Editing a minibinder against the damage-inducible protein DinB from Deinococcales

Target sequence: MTNAVESSAQTLPSSTELLAHWEGHRRLTRRTIERFPTDALFTFTPAPPMRPFGTMMLEVLGMVQPTLHGLLHGVWERSLQDFSAVETKEALLAAWDETGSWLQAQWAVLPAQRLADVESVYGMPRQTNVHVVLYLLDNEVHHRAQGFVYLRLLGIEPPAFYER

Starting binder, the first template: SDDDEELAALKAEFYELFDEIKRRGNATDAEKDELFDLHMELLALAGPDYLDAPMGIEVFAIVFFDQN

Nothing here is measured: all structures and effects on binding are computed.

1. Q: The first candidate changes F to Y at position 36, D to E at position 37 and N to S at position 68. In the binder's second helix, F36 rests on target E77, R78 and Y122, and D37 pairs with R78; terminal N68 meets target P49, M50 and R51. How does binding compare with the template's? A: It is predicted to be far worse. No reliable bound arrangement emerges, so no single edit can be blamed. The template stays.

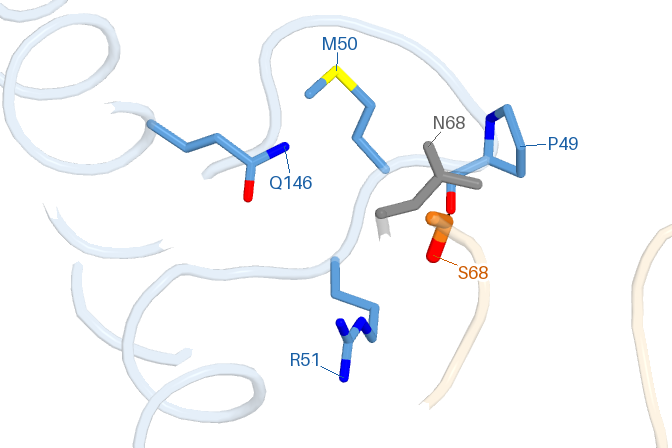
N to S at position 68 near target P49, M50 and R51, with the old side chain gray, the new one orange and target residues blue. Only one of the repeated predictions is pictured each time, with dashes for its possible hydrogen bonds; the description keeps to bonds found in a majority of the models.

2. Q: Is F to Y at position 36 alone, on the ring touching target E77, R78 and Y122, an improvement or a liability? A: Neither; it is predicted to be neutral and is not kept. Y36 packs only on R78, and binder D37 loses its salt bridge. The extra hydroxyl seems tolerable, so it probably does not explain the previous result by itself.

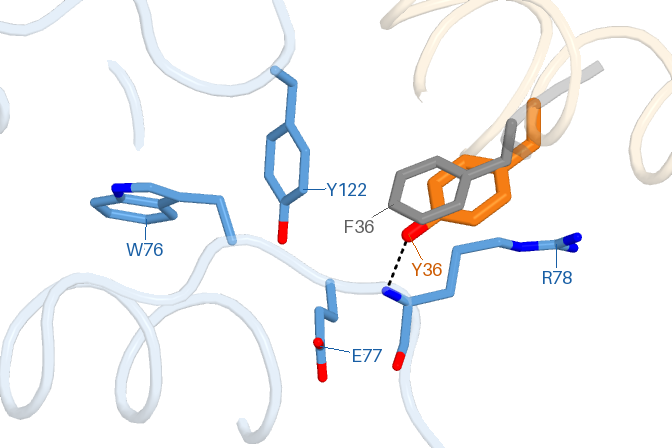
F to Y at position 36 beside target E77, R78 and Y122.

3. Q: Three loop residues change: P to H at position 48, F to R at position 65 and D to M at position 66. P48 touches target S120, F65 lies against E59, M63, Y135 and N139, and D66 engages R51, E59 and H143. What does this do to binding? A: It severely impairs predicted binding and is dropped. The complex is too uncertain to interpret, though losing both an aromatic ring and a salt bridge could be costly.

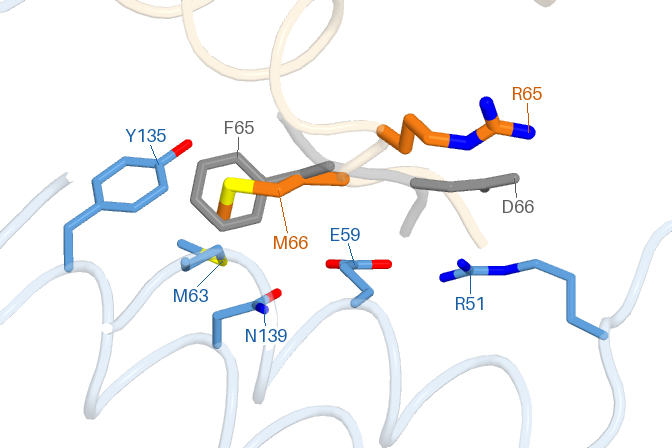
F to R at position 65 and D to M at position 66 among target R51, E59, M63 and Y135.

4. Q: With P to K at position 48, where the proline rests on target S120, is the binder stronger or weaker? A: Neither; it is predicted to be comparable, and the template stays. K48 approaches the similarly charged target R126 at no clear cost, perhaps because a flexible lysine can turn toward water.

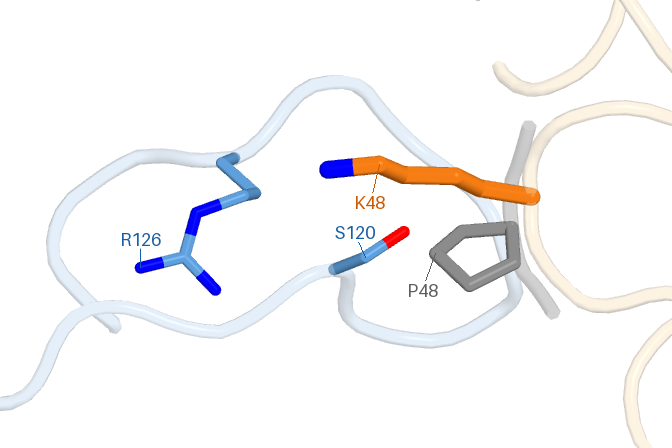
P to K at position 48 near target S120 and R126.

5. Q: Binder N68 packs on target P49 and M50 and hydrogen-bonds to R51 through the backbone. What is the expected effect of N to K at position 68? A: It is expected to diminish binding greatly and is set aside. No dependable placement is found. A long, positive side chain may fit poorly beside target R51.

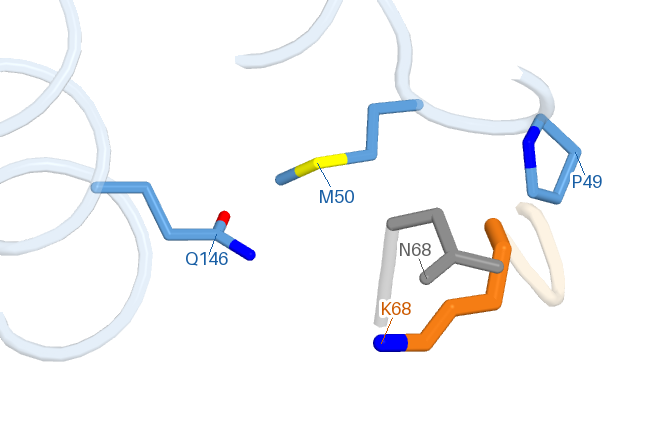
N to K at position 68 near target P49, M50 and Q146.

6. Q: Binder D66 forms a salt bridge with target R51 and backbone hydrogen bonds with R51, E59 and H143. Does D to M at position 66 alone mature affinity? A: No, predicted affinity erodes sharply, so D66 stays. The binder has no convincing docked position, suggesting that a long, oily side chain is unsuited to this polar site. This edit could by itself account for candidate 3's result.

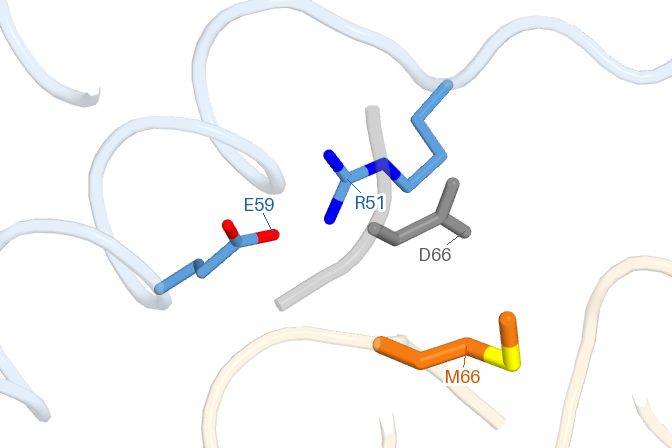
D to M at position 66 beside target R51 and E59.

7. Q: Next come M to A at position 40, A to S at position 53 and F to Y at position 65. M40 and A53 only graze target W76 and P125, respectively, while F65 packs on E59, M63, Y135 and N139. How does this candidate compare with the template? A: It is predicted to bind worse and is not kept. A40 and S53 make no lasting contact, while Y65 keeps the same partners. The light contacts may matter, or the hydroxyl may be unwelcome; the edits cannot be separated.

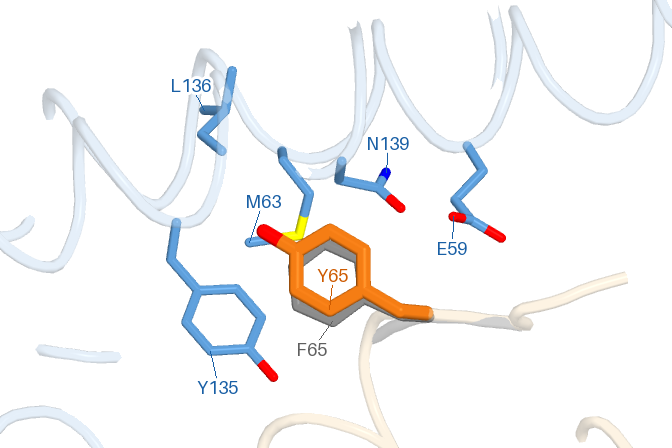
F to Y at position 65 among target E59, M63, Y135 and N139.

8. Q: Is D to G at position 66, removing the side chain that pairs with target R51, a help or a liability? A: It is a predicted liability, so the template stands. G66 keeps only the backbone hydrogen bond to target E59, and binder Q67 loses its bonds to target H142 and Q146. Glycine probably leaves the tail too loose to hold its backbone in place.

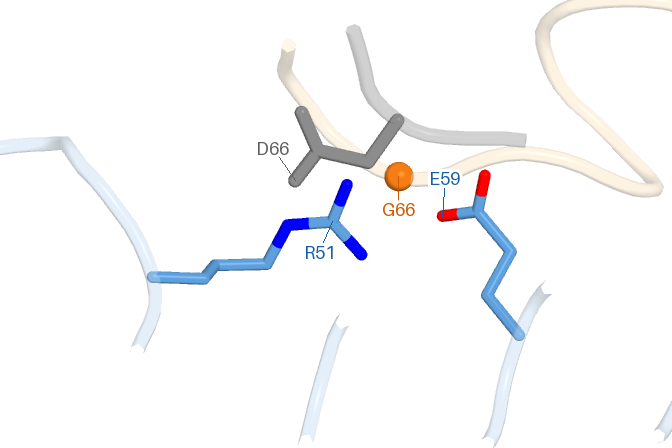
D to G at position 66 beside target R51 and E59.

9. Q: Binder A61, in the third helix, just brushes target Y135. What does A to G at position 61 do? A: It enhances predicted binding and becomes the template. G61 still only brushes Y135, while binder F36 loses target E77 and binder N68 loses a backbone bond to target R51. These contacts do not explain the gain.

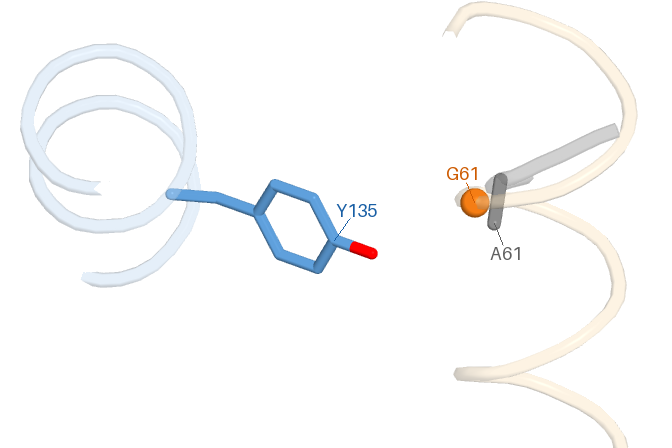
A to G at position 61 near target Y135.

10. Q: With D to N at position 66, replacing the charged partner of target R51, is the binder stronger or weaker? A: Stronger, by prediction, and the edit is carried forward. The salt bridge goes, but N66 keeps the packing on R51 and the backbone bonds to R51, E59 and H143. Binder I57 also gains contact with target M124 and a backbone bond to Y135. Unlike methionine or glycine, asparagine preserves aspartate's size and polarity, and it may also relieve repulsion from target E59.

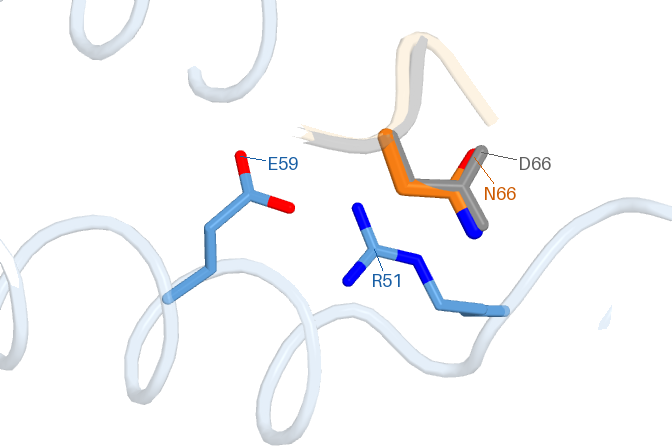
D to N at position 66 beside target R51 and E59.

11. Q: This candidate has V to Y at position 63, N to W at position 66 and N to L at position 68. V63 skims target R78, N66 engages R51, E59 and H143, and N68 rests on P49 and M50. What is the expected effect? A: Binding is expected to fall steeply, and the edits are dropped. No trustworthy complex forms. Bulky or oily groups in the tail are plausible causes, though none is tested alone here.

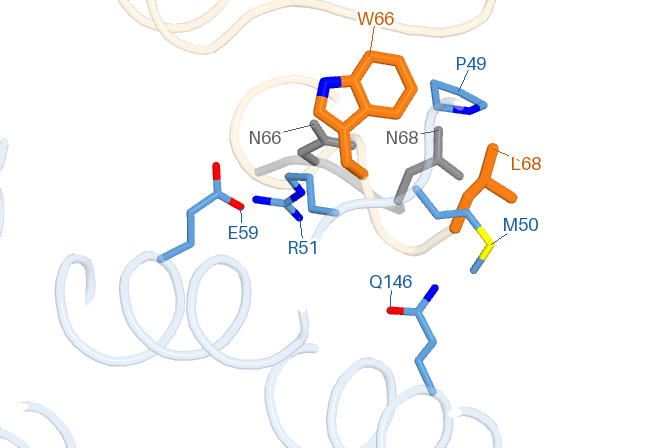
N to W at position 66 and N to L at position 68 near target P49, M50, R51 and E59.

12. Q: The third helix receives G to T at position 56, I to Q at position 57 and F to L at position 60. G56 grazes target G123, M124 and P125; I57 packs on M124, P125 and Y135; F60 contacts M63, Y122, M124, V132 and Y135. Does this mature affinity? A: Yes, predicted affinity rises, and all three edits enter the template. T56 packs on G123 and M124, Q57 packs on and hydrogen-bonds to Y135, and L60 rests on Y122 and M124. Binder D33, F36 and D37 gain contacts around target E77 and R78, although H39 and G61 lose some elsewhere. The helix may seat better overall, but the credit belongs to the set.

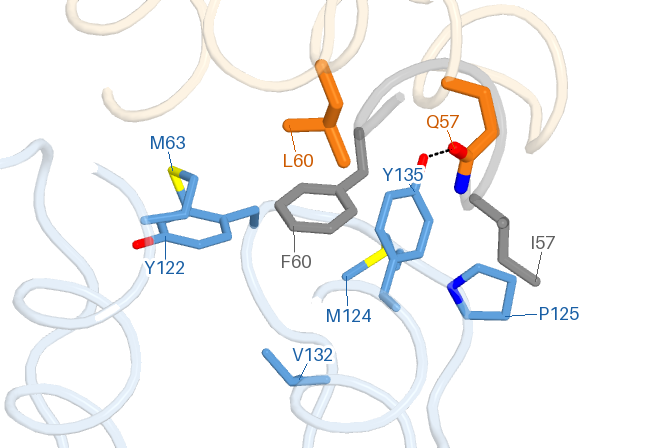
I to Q at position 57 and F to L at position 60 near target Y122, M124 and Y135.

13. Q: Binder A9, in the first helix, has no regular target partner. After A to E at position 9, how does binding compare? A: It is predicted to be comparable, and the template stays. E9 makes no lasting contact either, probably being too distant to matter.

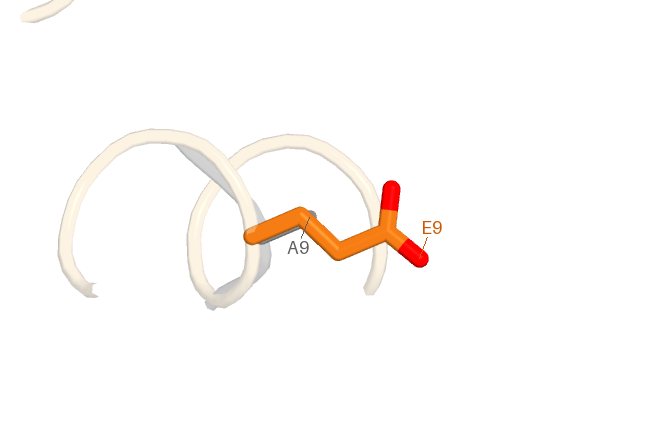
A to E at position 9, with no target residue near enough to draw.

14. Q: Binder D33 packs on target R78 and forms a salt bridge with it. Is D to E at position 33 a benefit or a liability? A: Neither; it is predicted to be neutral and is not adopted. E33 still packs on R78, but both it and binder D37 lose the salt bridge. These particular charge pairs appear to contribute little.

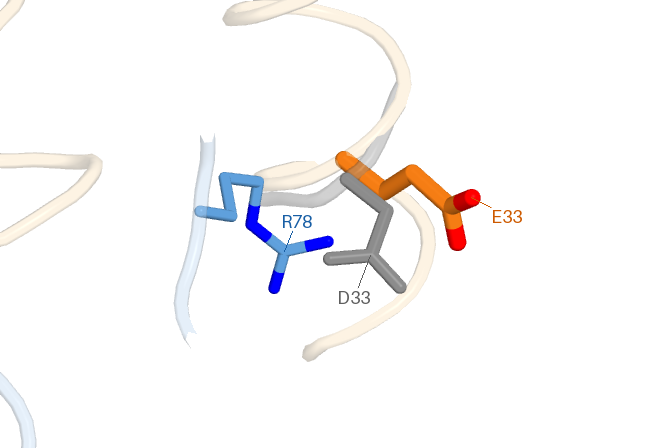
D to E at position 33 beside target R78.

15. Q: The edits are D to E at position 29, A to E at position 53 and G to A at position 61. D29 and G61 have no consistent target contact, and A53 grazes target P125. What happens to binding? A: Predicted binding is essentially unchanged, as is the template. E29 pairs with target R78, E53 packs on P125 and A61 makes no lasting contact. Binder D33 and D37 lose contacts with R78, so gains and losses may cancel.

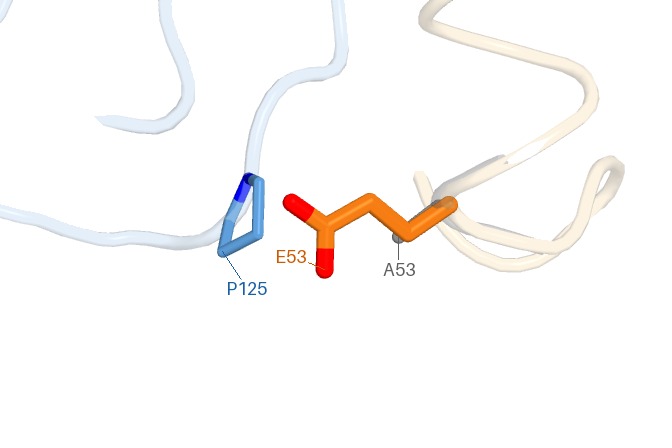
A to E at position 53 beside target P125.

16. Q: Consider F to Q at position 36, Q to K at position 57 and L to V at position 60. F36 rests on target E77, R78 and Y122, Q57 bonds to Y135, and L60 packs on Y122 and M124. Is the result stronger or weaker? A: Much weaker in the prediction, so it is discarded. Q36 keeps only R78, V60 keeps only M124, and K57 moves to P125. Losing contacts with both target tyrosines is a likely cause, though each edit's share is unknown.

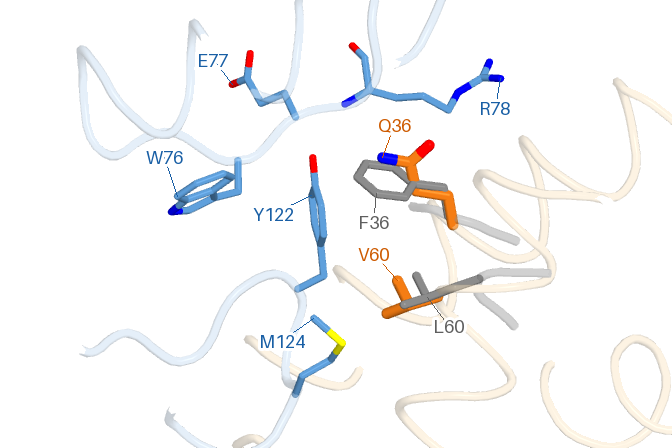
F to Q at position 36 and L to V at position 60 near target R78, Y122 and M124.

17. Q: Binder K32, in the second helix, has no stable contact with the target. What is the expected effect of K to R at position 32? A: It is expected to diminish binding greatly, and K32 stays. R32 comes close to target R78, while binder D33 stops packing on R78 and Q57 stops packing on target Y135. The edit preserves charge, but arginine's broader tip may bring that charge near enough to repel.

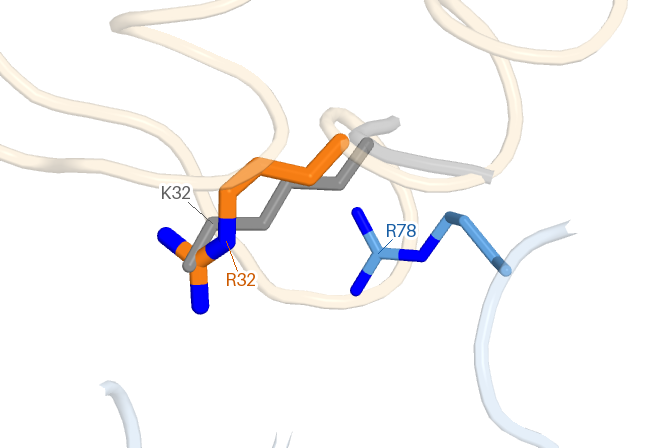
K to R at position 32 near target R78.

18. Q: Binder T56 packs on target G123 and M124. Does T to G at position 56 mature affinity? A: No, predicted affinity erodes, so T56 stays. G56 only brushes G123, and binder Q57 no longer packs on target Y135. This isolates a contribution from threonine, which probably fills space against the target loop and steadies the helix.

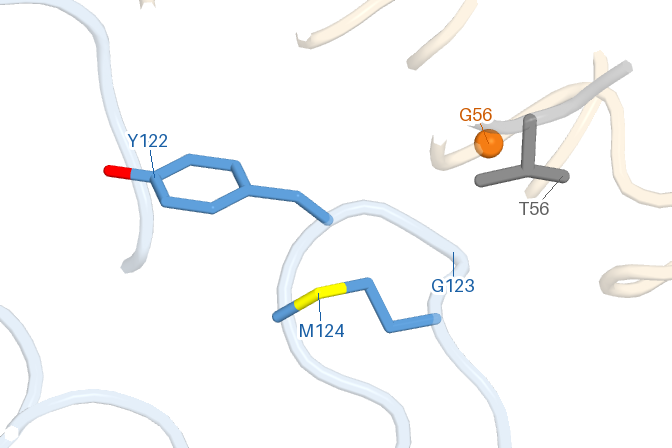
T to G at position 56 beside target Y122, G123 and M124.

The best design is candidate 12, predicted to bind far better than the start, with a confidently modelled interface. It carries T56, Q57, L60, G61 and N66.

Final sequence: SDDDEELAALKAEFYELFDEIKRRGNATDAEKDELFDLHMELLALAGPDYLDAPMTQEVLGIVFFNQN

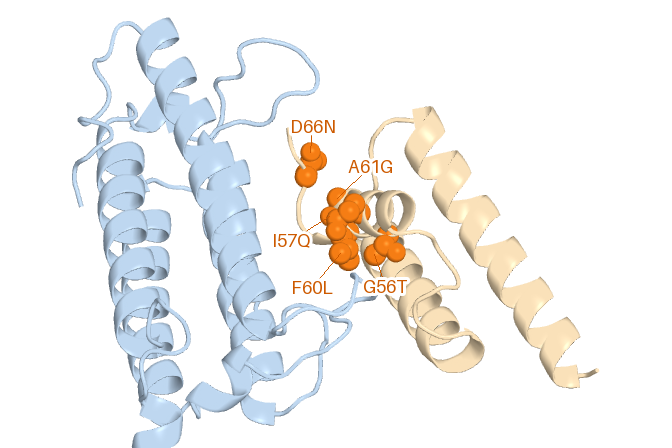
The final complex, with the target pale blue, the binder pale orange and side chains that differ from the start as orange spheres.

The predictions favor a binder whose tail lies along target P49 to R51, E59, H142, H143 and Q146, held largely by backbone hydrogen bonds. Binder position 66 does best with small, neutral, polar asparagine, and no tested replacement for N68 is favored. Methionine or glycine at 66 and lysine at 68 are best avoided.

Around target M63, Y122 to M124 and Y135, the predictions favor close packing: threonine at binder position 56, hydrogen-bonding glutamine at 57 and leucine at 60, the last two supported only as part of a set. Binder F64 and F65 supply aromatic contacts in the best design, and glycine at 61 helps in the setting where it is tested alone.

Near target R78, the predictions favor keeping an aromatic ring at binder position 36 and avoiding arginine at 32. Binder D33 and D37 complement the charge of R78, but their salt bridges appear dispensable.